The target was the transcriptional regulator MraZ from Palleronia.

Target sequence: MFDVFIGQHENKIDAKARLSIPADFRKVIDQGHQDREPGTPATFLLVFGDERTPYLEGMTLARLKKITKQIRRMPKSDPRRNQLEEAIYEKSQQLVLDDTGRIVLPARGRDKLGISANDTVVFAGRGDSFRLWKPDAHATATERPPADPAIDYDPDRDPMDYLDGDEDDEE

Starting minibinder sequence: MTPEERFKRIVEEFEEALKTVDEESMINALMKYGDIQAVVQEMLMKTDDPEKERKIAEEGKKTIDESLKKVKEGFEKLDEIEEQ

This is the structural model for those sequences.
Amino acid sequence: MFDVFIGQHENKIDAKARLSIPADFRKVIDQGHQDREPGTPATFLLVFGDERTPYLEGMTLARLKKITKQIRRMPKSDPRRNQLEEAIYEKSQQLVLDDTGRIVLPARGRDKLGISANDTVVFAGRGDSFRLWKPDAHATATERPPADPAIDYDPDRDPMDYLDGDEDDEE
Amino acid sequence: MTPEERFKRIVEEFEEALKTVDEESMINALMKYGDIQAVVQEMLMKTDDPEKERKIAEEGKKTIDESLKKVKEGFEKLDEIEEQ
């Protein structure tokens, strides 16, 4: 059973704003919407975000259910709860896959990415979500914040070294 | 079943889920709100008449906005019950 978004893919958006979702991502979306009526199309959540990020973020409905429970555990007076509710419920849209695995990418999403007909869209897996990018924005997004010793973050470190598998790893 | 028939059924199921204010029912209502969005998209994709398309978009947006408001109100009621 495959339940994580992995890999980088590219597809072109057509003149009707139709965009194929990569086959591996469609499998994850389908697995995250298994409680749907048989024979009906799978859906997923697209979060538009704002100008602070250059990408759109997609996630399964199963992930949305988990996020909803997390939001509800936050105090009502917490302004971060309101910020999350706005991002997840208002600045988002659930999208349906057609019978060929395509979506219609909403105008809000196309405007944010700065894409037009026949442009390439980059899909980047992030585990429990994936991101949609304009290609040049994706290419420049590899910049990393400065090292932060308080959390043992180093932008030049091999990221596999952050995994806590064995305590006495000598290399 | 046509998308229009599914739309009517989904809205009815959404309203039924709203009648019970507990976590499972409210999450189900949220999922049905998403289904409303999806079936409106399907109806728009299947029409080639600009006048019908405009009417579907207008009525669909109204239903979607009203449904989101009801979901928010339902979760607010659930939070109030759980805080007592």

All structures and effects on binding were computed, and none was measured.

The first variant mutated the binder's Leu30, in helix 2, to Phe, and predicted binding was stronger. Leucine had rested against the target's Thr68 and Tyr89; phenylalanine kept Tyr89 and exchanged Thr68 for Leu64 and Ile88. The larger ring probably filled this hydrophobic patch between target helices better. Elsewhere, the binder's Arg6, Glu42 and Phe75 gained contacts, although its Glu23 lost a salt bridge to the target's Arg72. This variant became the reference, the design on which subsequent mutations were made and judged.

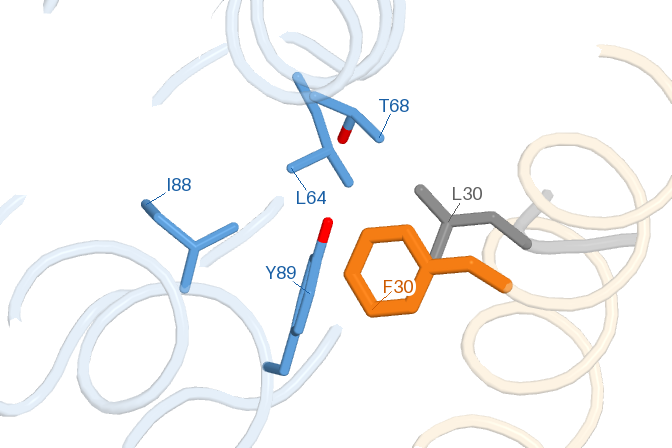
Leu30 (gray, old) to Phe (orange, new), with target residues Leu64, Thr68, Ile88 and Tyr89 in blue. Dashes in these pictures mark polar contacts in a single prediction; the discussion ignores those that don't recur across predictions.

Mutating Met45 to Ala, further along binder helix 2, was expected to reduce affinity greatly. Methionine had lain across the target's Val96, Ile103 and Val104, whereas alanine made no lasting contact, presumably leaving that nonpolar surface uncovered. The binder's Gln41 also lost a hydrogen bond to the target backbone. Met45 was retained.

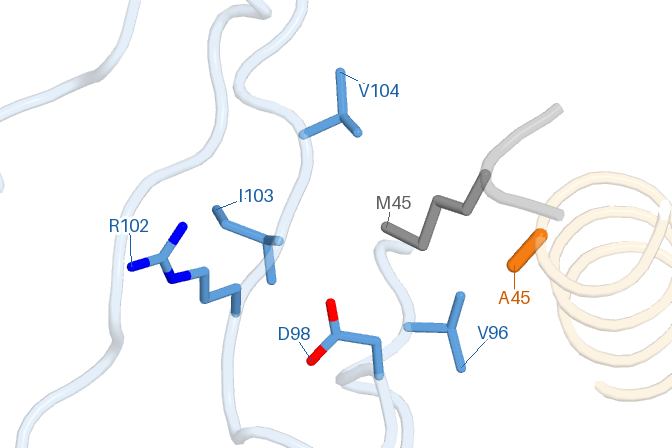
Met45 to Ala, beside target residues Val96, Ile103 and Val104.

With Gln41 to Glu, in the same helix, predicted binding was much weaker. Glutamine had hydrogen-bonded to the backbone of the target's Gln94 and Val96 while lying against Leu95 and Val96. Glutamate only grazed Gln93 and Val104. Although similar in shape, it cannot donate hydrogen bonds and carries a charge that is costly to bury, which may explain its poor fit against this strand.

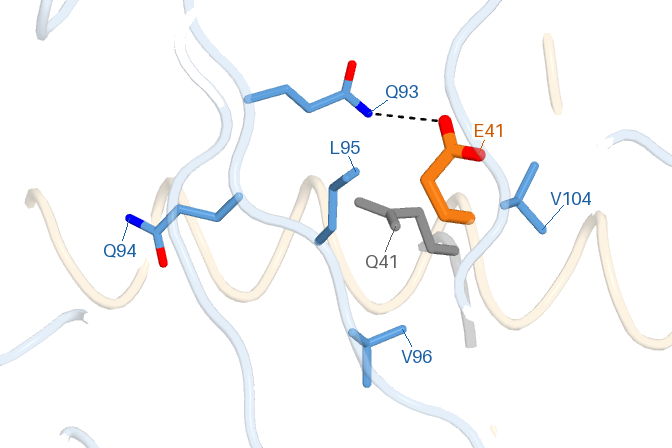
Gln41 to Glu, with the target's Gln93 to Val96 and Val104.

The variant carrying Phe30 to Met was inferior to the reference by the score. Methionine still reached the target's Leu64 and Tyr89 but traded Ile88 for Thr68, and the binder's Phe75 lost Tyr89. Like the original leucine, it seemed to fill the patch less well than a flat, rigid ring.

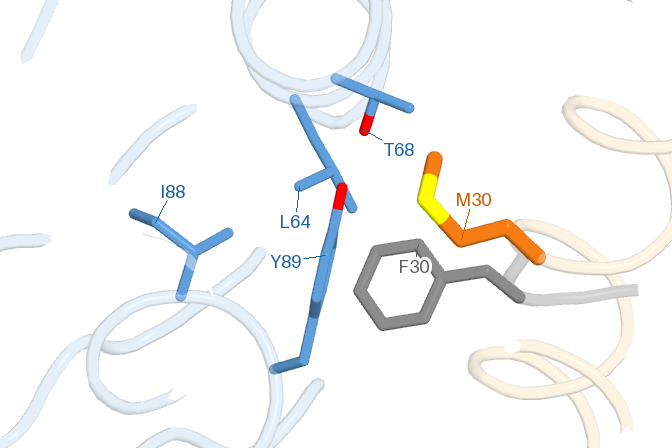
Phe30 to Met, among target residues Leu64, Thr68, Ile88 and Tyr89.

Phe30 to Tyr, Asp35 to Glu and Met45 to Ala, all in binder helix 2, were together expected to reduce affinity. Tyrosine kept only the target's Leu64, and alanine again had no stable partner. Where aspartate had skimmed the target's Gln94, glutamate met Arg36 and hydrogen-bonded to the backbone of Glu37. The binder shifted, its first helix gaining contacts with the target loop around Glu37 while its Gln41 lost both backbone hydrogen bonds. With so much altered, the individual effects could not be separated.

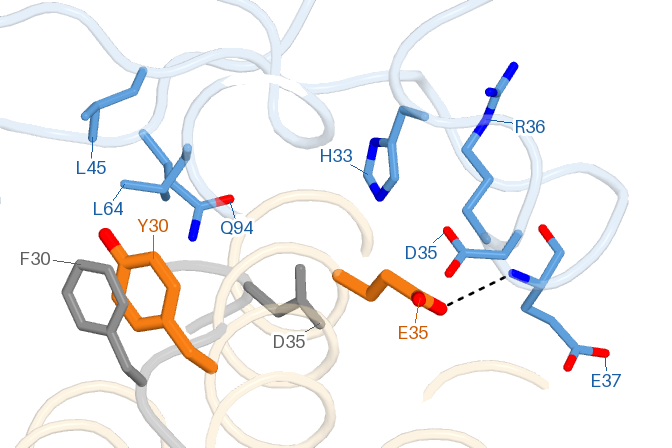
Phe30 to Tyr and Asp35 to Glu, with target residues including Arg36, Glu37, Leu64 and Gln94.

In binder helix 1, Arg6 to Ile gave far weaker predicted binding. Arginine had leaned on Thr40 in a target loop. The isoleucine variant could not be placed reliably on the target, so its contacts offered no explanation.

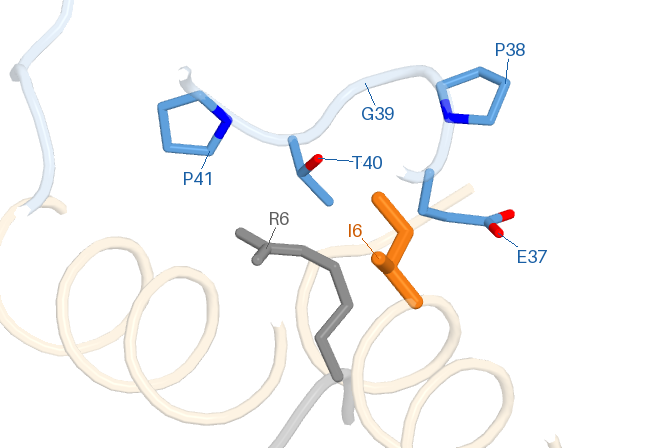
Arg6 to Ile, near the target's Glu37 to Pro41.

Tyr33 to Met, in binder helix 2, proved greatly inferior by the score. Tyrosine had only brushed the target's Tyr89, and methionine held no persistent contact, a difference too small to account for the result. However, the binder's Arg6, Gln41 and Glu42 all lost interactions, suggesting that the ring helped to position other parts of the interface.

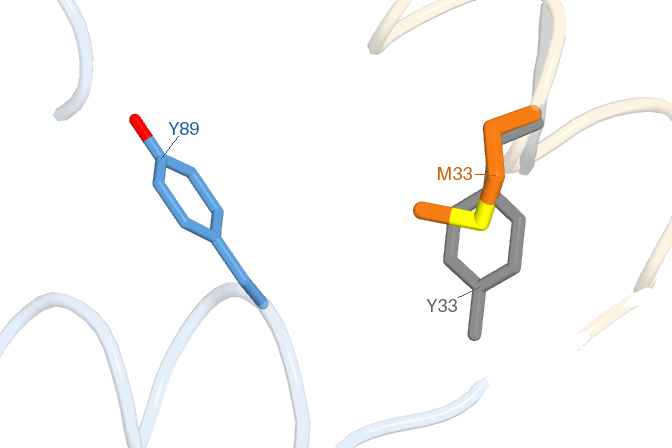
Tyr33 to Met, next to the target's Tyr89.

Predicted binding was weaker when the binder's Met45 was mutated to Tyr. The new side chain touched the target's Val96, Asp98 and Val104 and hydrogen-bonded to the backbone of both valines. It no longer reached Ile103, however, and Phe75 and Glu83 at the binder's far end lost contacts. The added hydrogen bonds apparently did not make up for methionine's nonpolar fit.

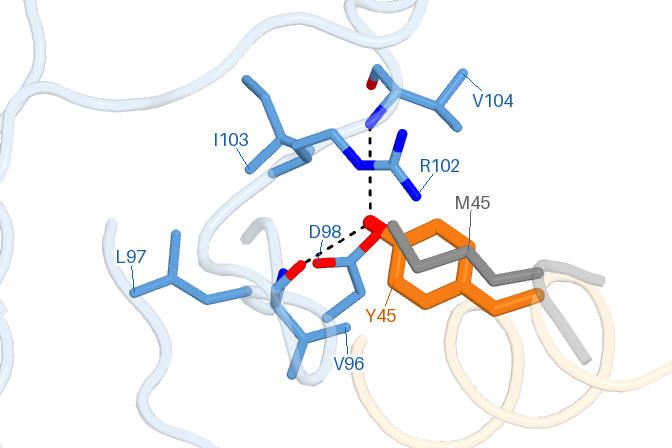
Met45 to Tyr, with target residues Val96, Asp98, Ile103 and Val104.

Met45 to Leu was expected to reduce affinity. Leucine preserved the hydrophobic character but contacted only the target's Val104, giving up Val96 and Ile103. Taken with the alanine and tyrosine variants, this suggested that the site suited a long, flexible, unbranched side chain.

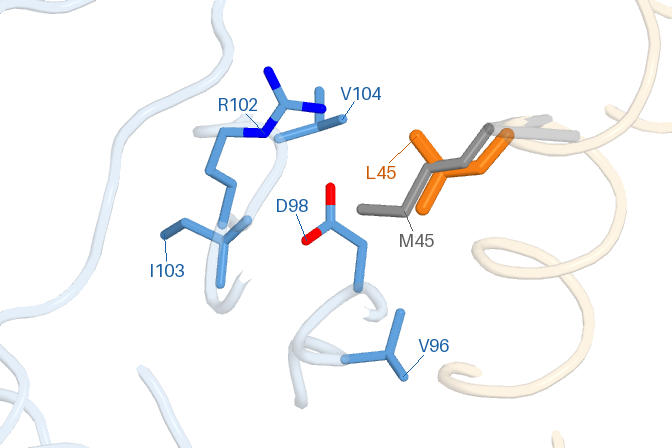
Met45 to Leu, facing target residues Val96, Ile103 and Val104.

Reversing a charge in binder helix 1, with Arg6 to Glu, left predicted binding much weaker. The contact with the target's Thr40 vanished, as did the salt bridge from the binder's Arg9 to the target's Glu37. Repulsion from that glutamate may have contributed, but neutral isoleucine had also fared badly, so the loss of arginine's reach or positive charge was the likelier common cause.

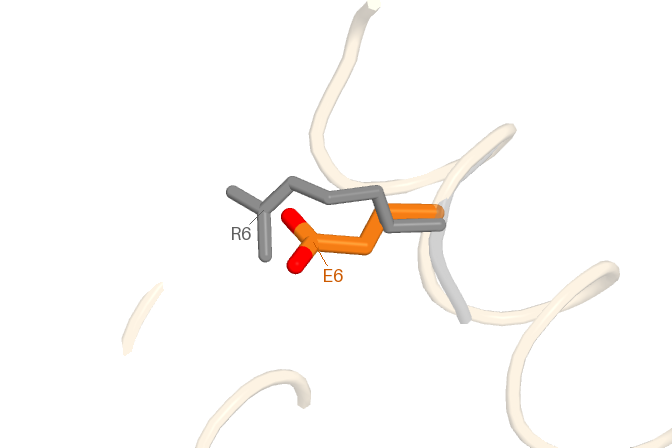
Arg6 to Glu, with the earlier binder overlaid on the new pose and no target residue near enough to show.

A variant combining the binder mutations Met1 to Ile, Phe30 to Val and Gln41 to Phe was far inferior by the score. Position 1, at the N-terminus, had no stable target contact in either form. The smaller valine retained only the target's Tyr89. Phenylalanine at position 41 met Leu95, Val104 and Pro106, but its side chain could not form glutamine's hydrogen bonds. Either of these interface mutations, or both, could have been responsible.

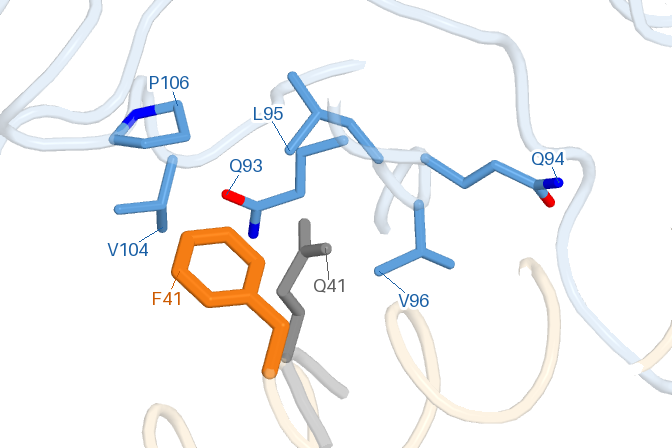
Gln41 to Phe, with target residues including Leu95, Val96, Val104 and Pro106.

Mutating Met31 to Phe, in binder helix 2, was expected to enhance affinity. Methionine had touched Leu61 and Leu64 on a target helix; phenylalanine kept both and extended to Lys65. The ring probably covered the leucines and the aliphatic stem of the lysine more fully. This variant, with phenylalanine at both 30 and 31, became the reference.

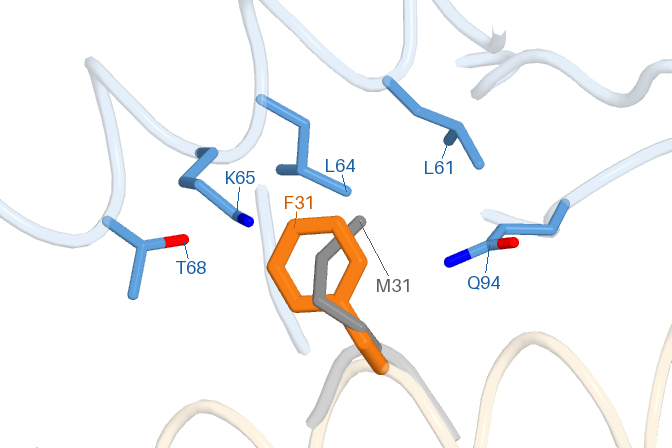
Met31 to Phe, alongside target residues Leu61, Leu64 and Lys65.

The binder's Gln41 to Trp yielded much weaker predicted binding. Tryptophan lay against the target's Val96 and Val104 without making the backbone hydrogen bonds, and its bulk may have displaced the neighbouring Glu42 and Met45 of the binder, which both lost contacts. As with glutamate, the loss of the amide's pairing with the strand seemed costly.

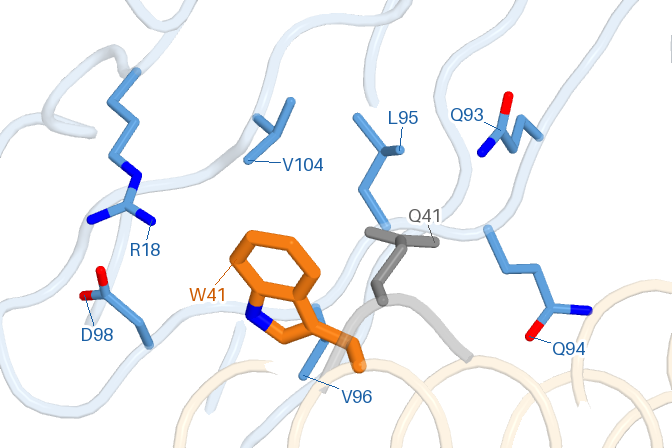
Gln41 to Trp, with the target's Gln94 to Val96 and Val104.

Pro3 to Leu and Arg9 to Lys in binder helix 1, combined with Glu23 to Leu in helix 2, gave a variant inferior by the score. Position 3 still had no regular partner, lysine preserved the salt bridge to the target's Glu37, and leucine touched the target's Arg72 as glutamate had. The contacts therefore did not explain the decline, and none of the mutations was tested alone.

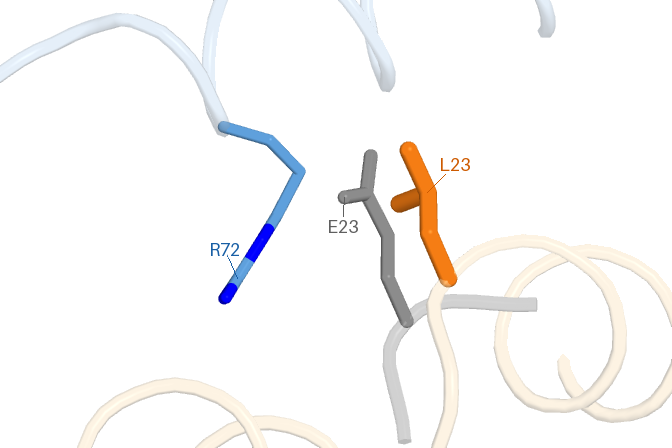
Glu23 to Leu, beside the target's Arg72.

Predicted binding was weaker with the binder's Phe31 mutated to Tyr. The ring kept the target's Lys65 but lost Leu61 and Leu64. The added hydroxyl was presumably hard to accommodate against the leucines, and Phe31 remained in the reference.

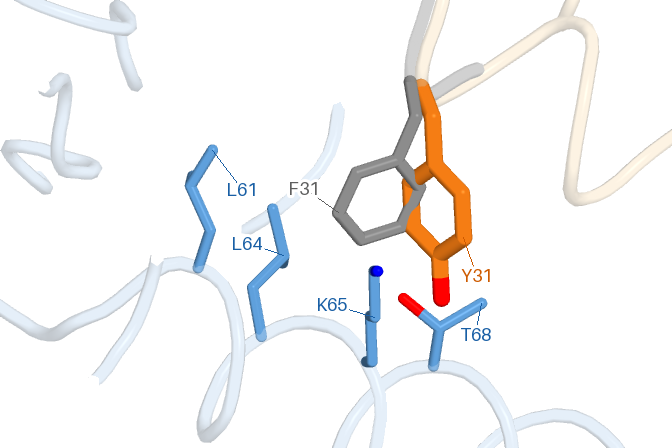
Phe31 to Tyr, near target residues Leu61, Leu64 and Lys65.

Glu12 to Lys in binder helix 1, Asp22 to Thr in the following loop and Met26 to Gln in helix 2 were jointly expected to enhance affinity. None of these positions engaged the target steadily before or after, so direct contacts did not explain the gain. A less negative charge or an effect on the binder's own fold was possible, but no single mutation could be credited. All three were kept.

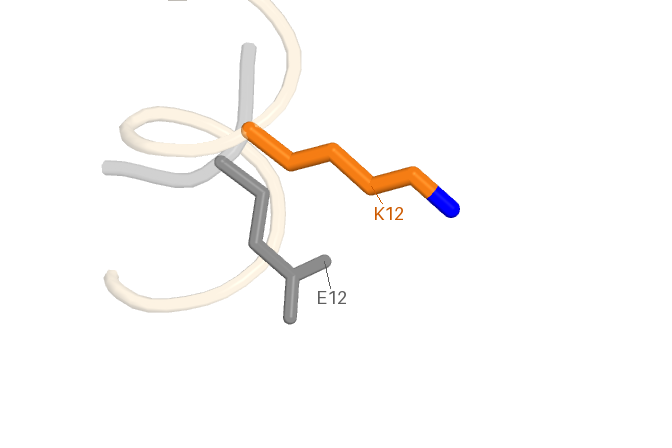
Glu12 to Lys, with no target residue near enough to show.

This last variant was the best overall, carrying Leu30 to Phe, Met31 to Phe, Glu12 to Lys, Asp22 to Thr and Met26 to Gln. Its interface was modelled with confidence, and its predicted binding was far stronger than that of the starting design.

Final sequence: MTPEERFKRIVKEFEEALKTVTEESQINAFFKYGDIQAVVQEMLMKTDDPEKERKIAEEGKKTIDESLKKVKEGFEKLDEIEEQ

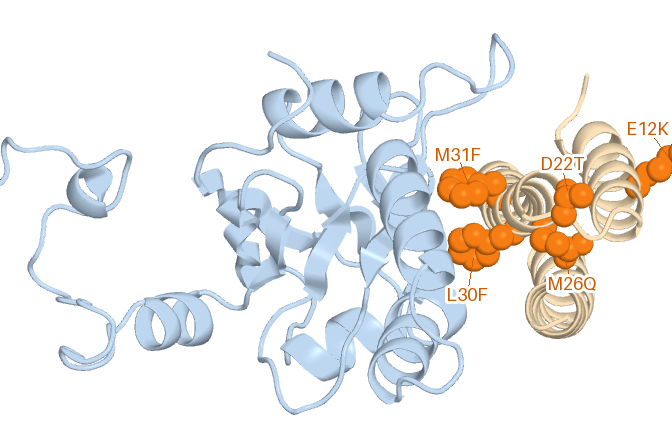
The final complex, with the target in pale blue, the binder in pale orange and side chains differing from the start as orange spheres.

Overall, the predictions favored a binder whose second helix spanned two target surfaces. On the helical surface around Leu61, Leu64 and Tyr89, they favored phenylalanine at binder positions 30 and 31 over the aliphatic residues tried, and over tyrosine at 31. On the strands, they favored glutamine at 41, hydrogen-bonded to the backbone of Gln94 and Val96, and flexible methionine at 45, covering Val96 and Val104. The binder's Arg6 and Tyr33 were best left in place despite their modest contacts. Salt bridges from the binder's Arg9 to the target's Glu37, and from its Asp79, Glu82 and Glu83 to the target's basic patch of Arg72, Lys76 and Arg81, rounded out the interface, though their contributions were not isolated. The predictions disfavored acidic or bulky aromatic residues at 41, small, branched or aromatic ones at 45, and removal of the arginine at 6.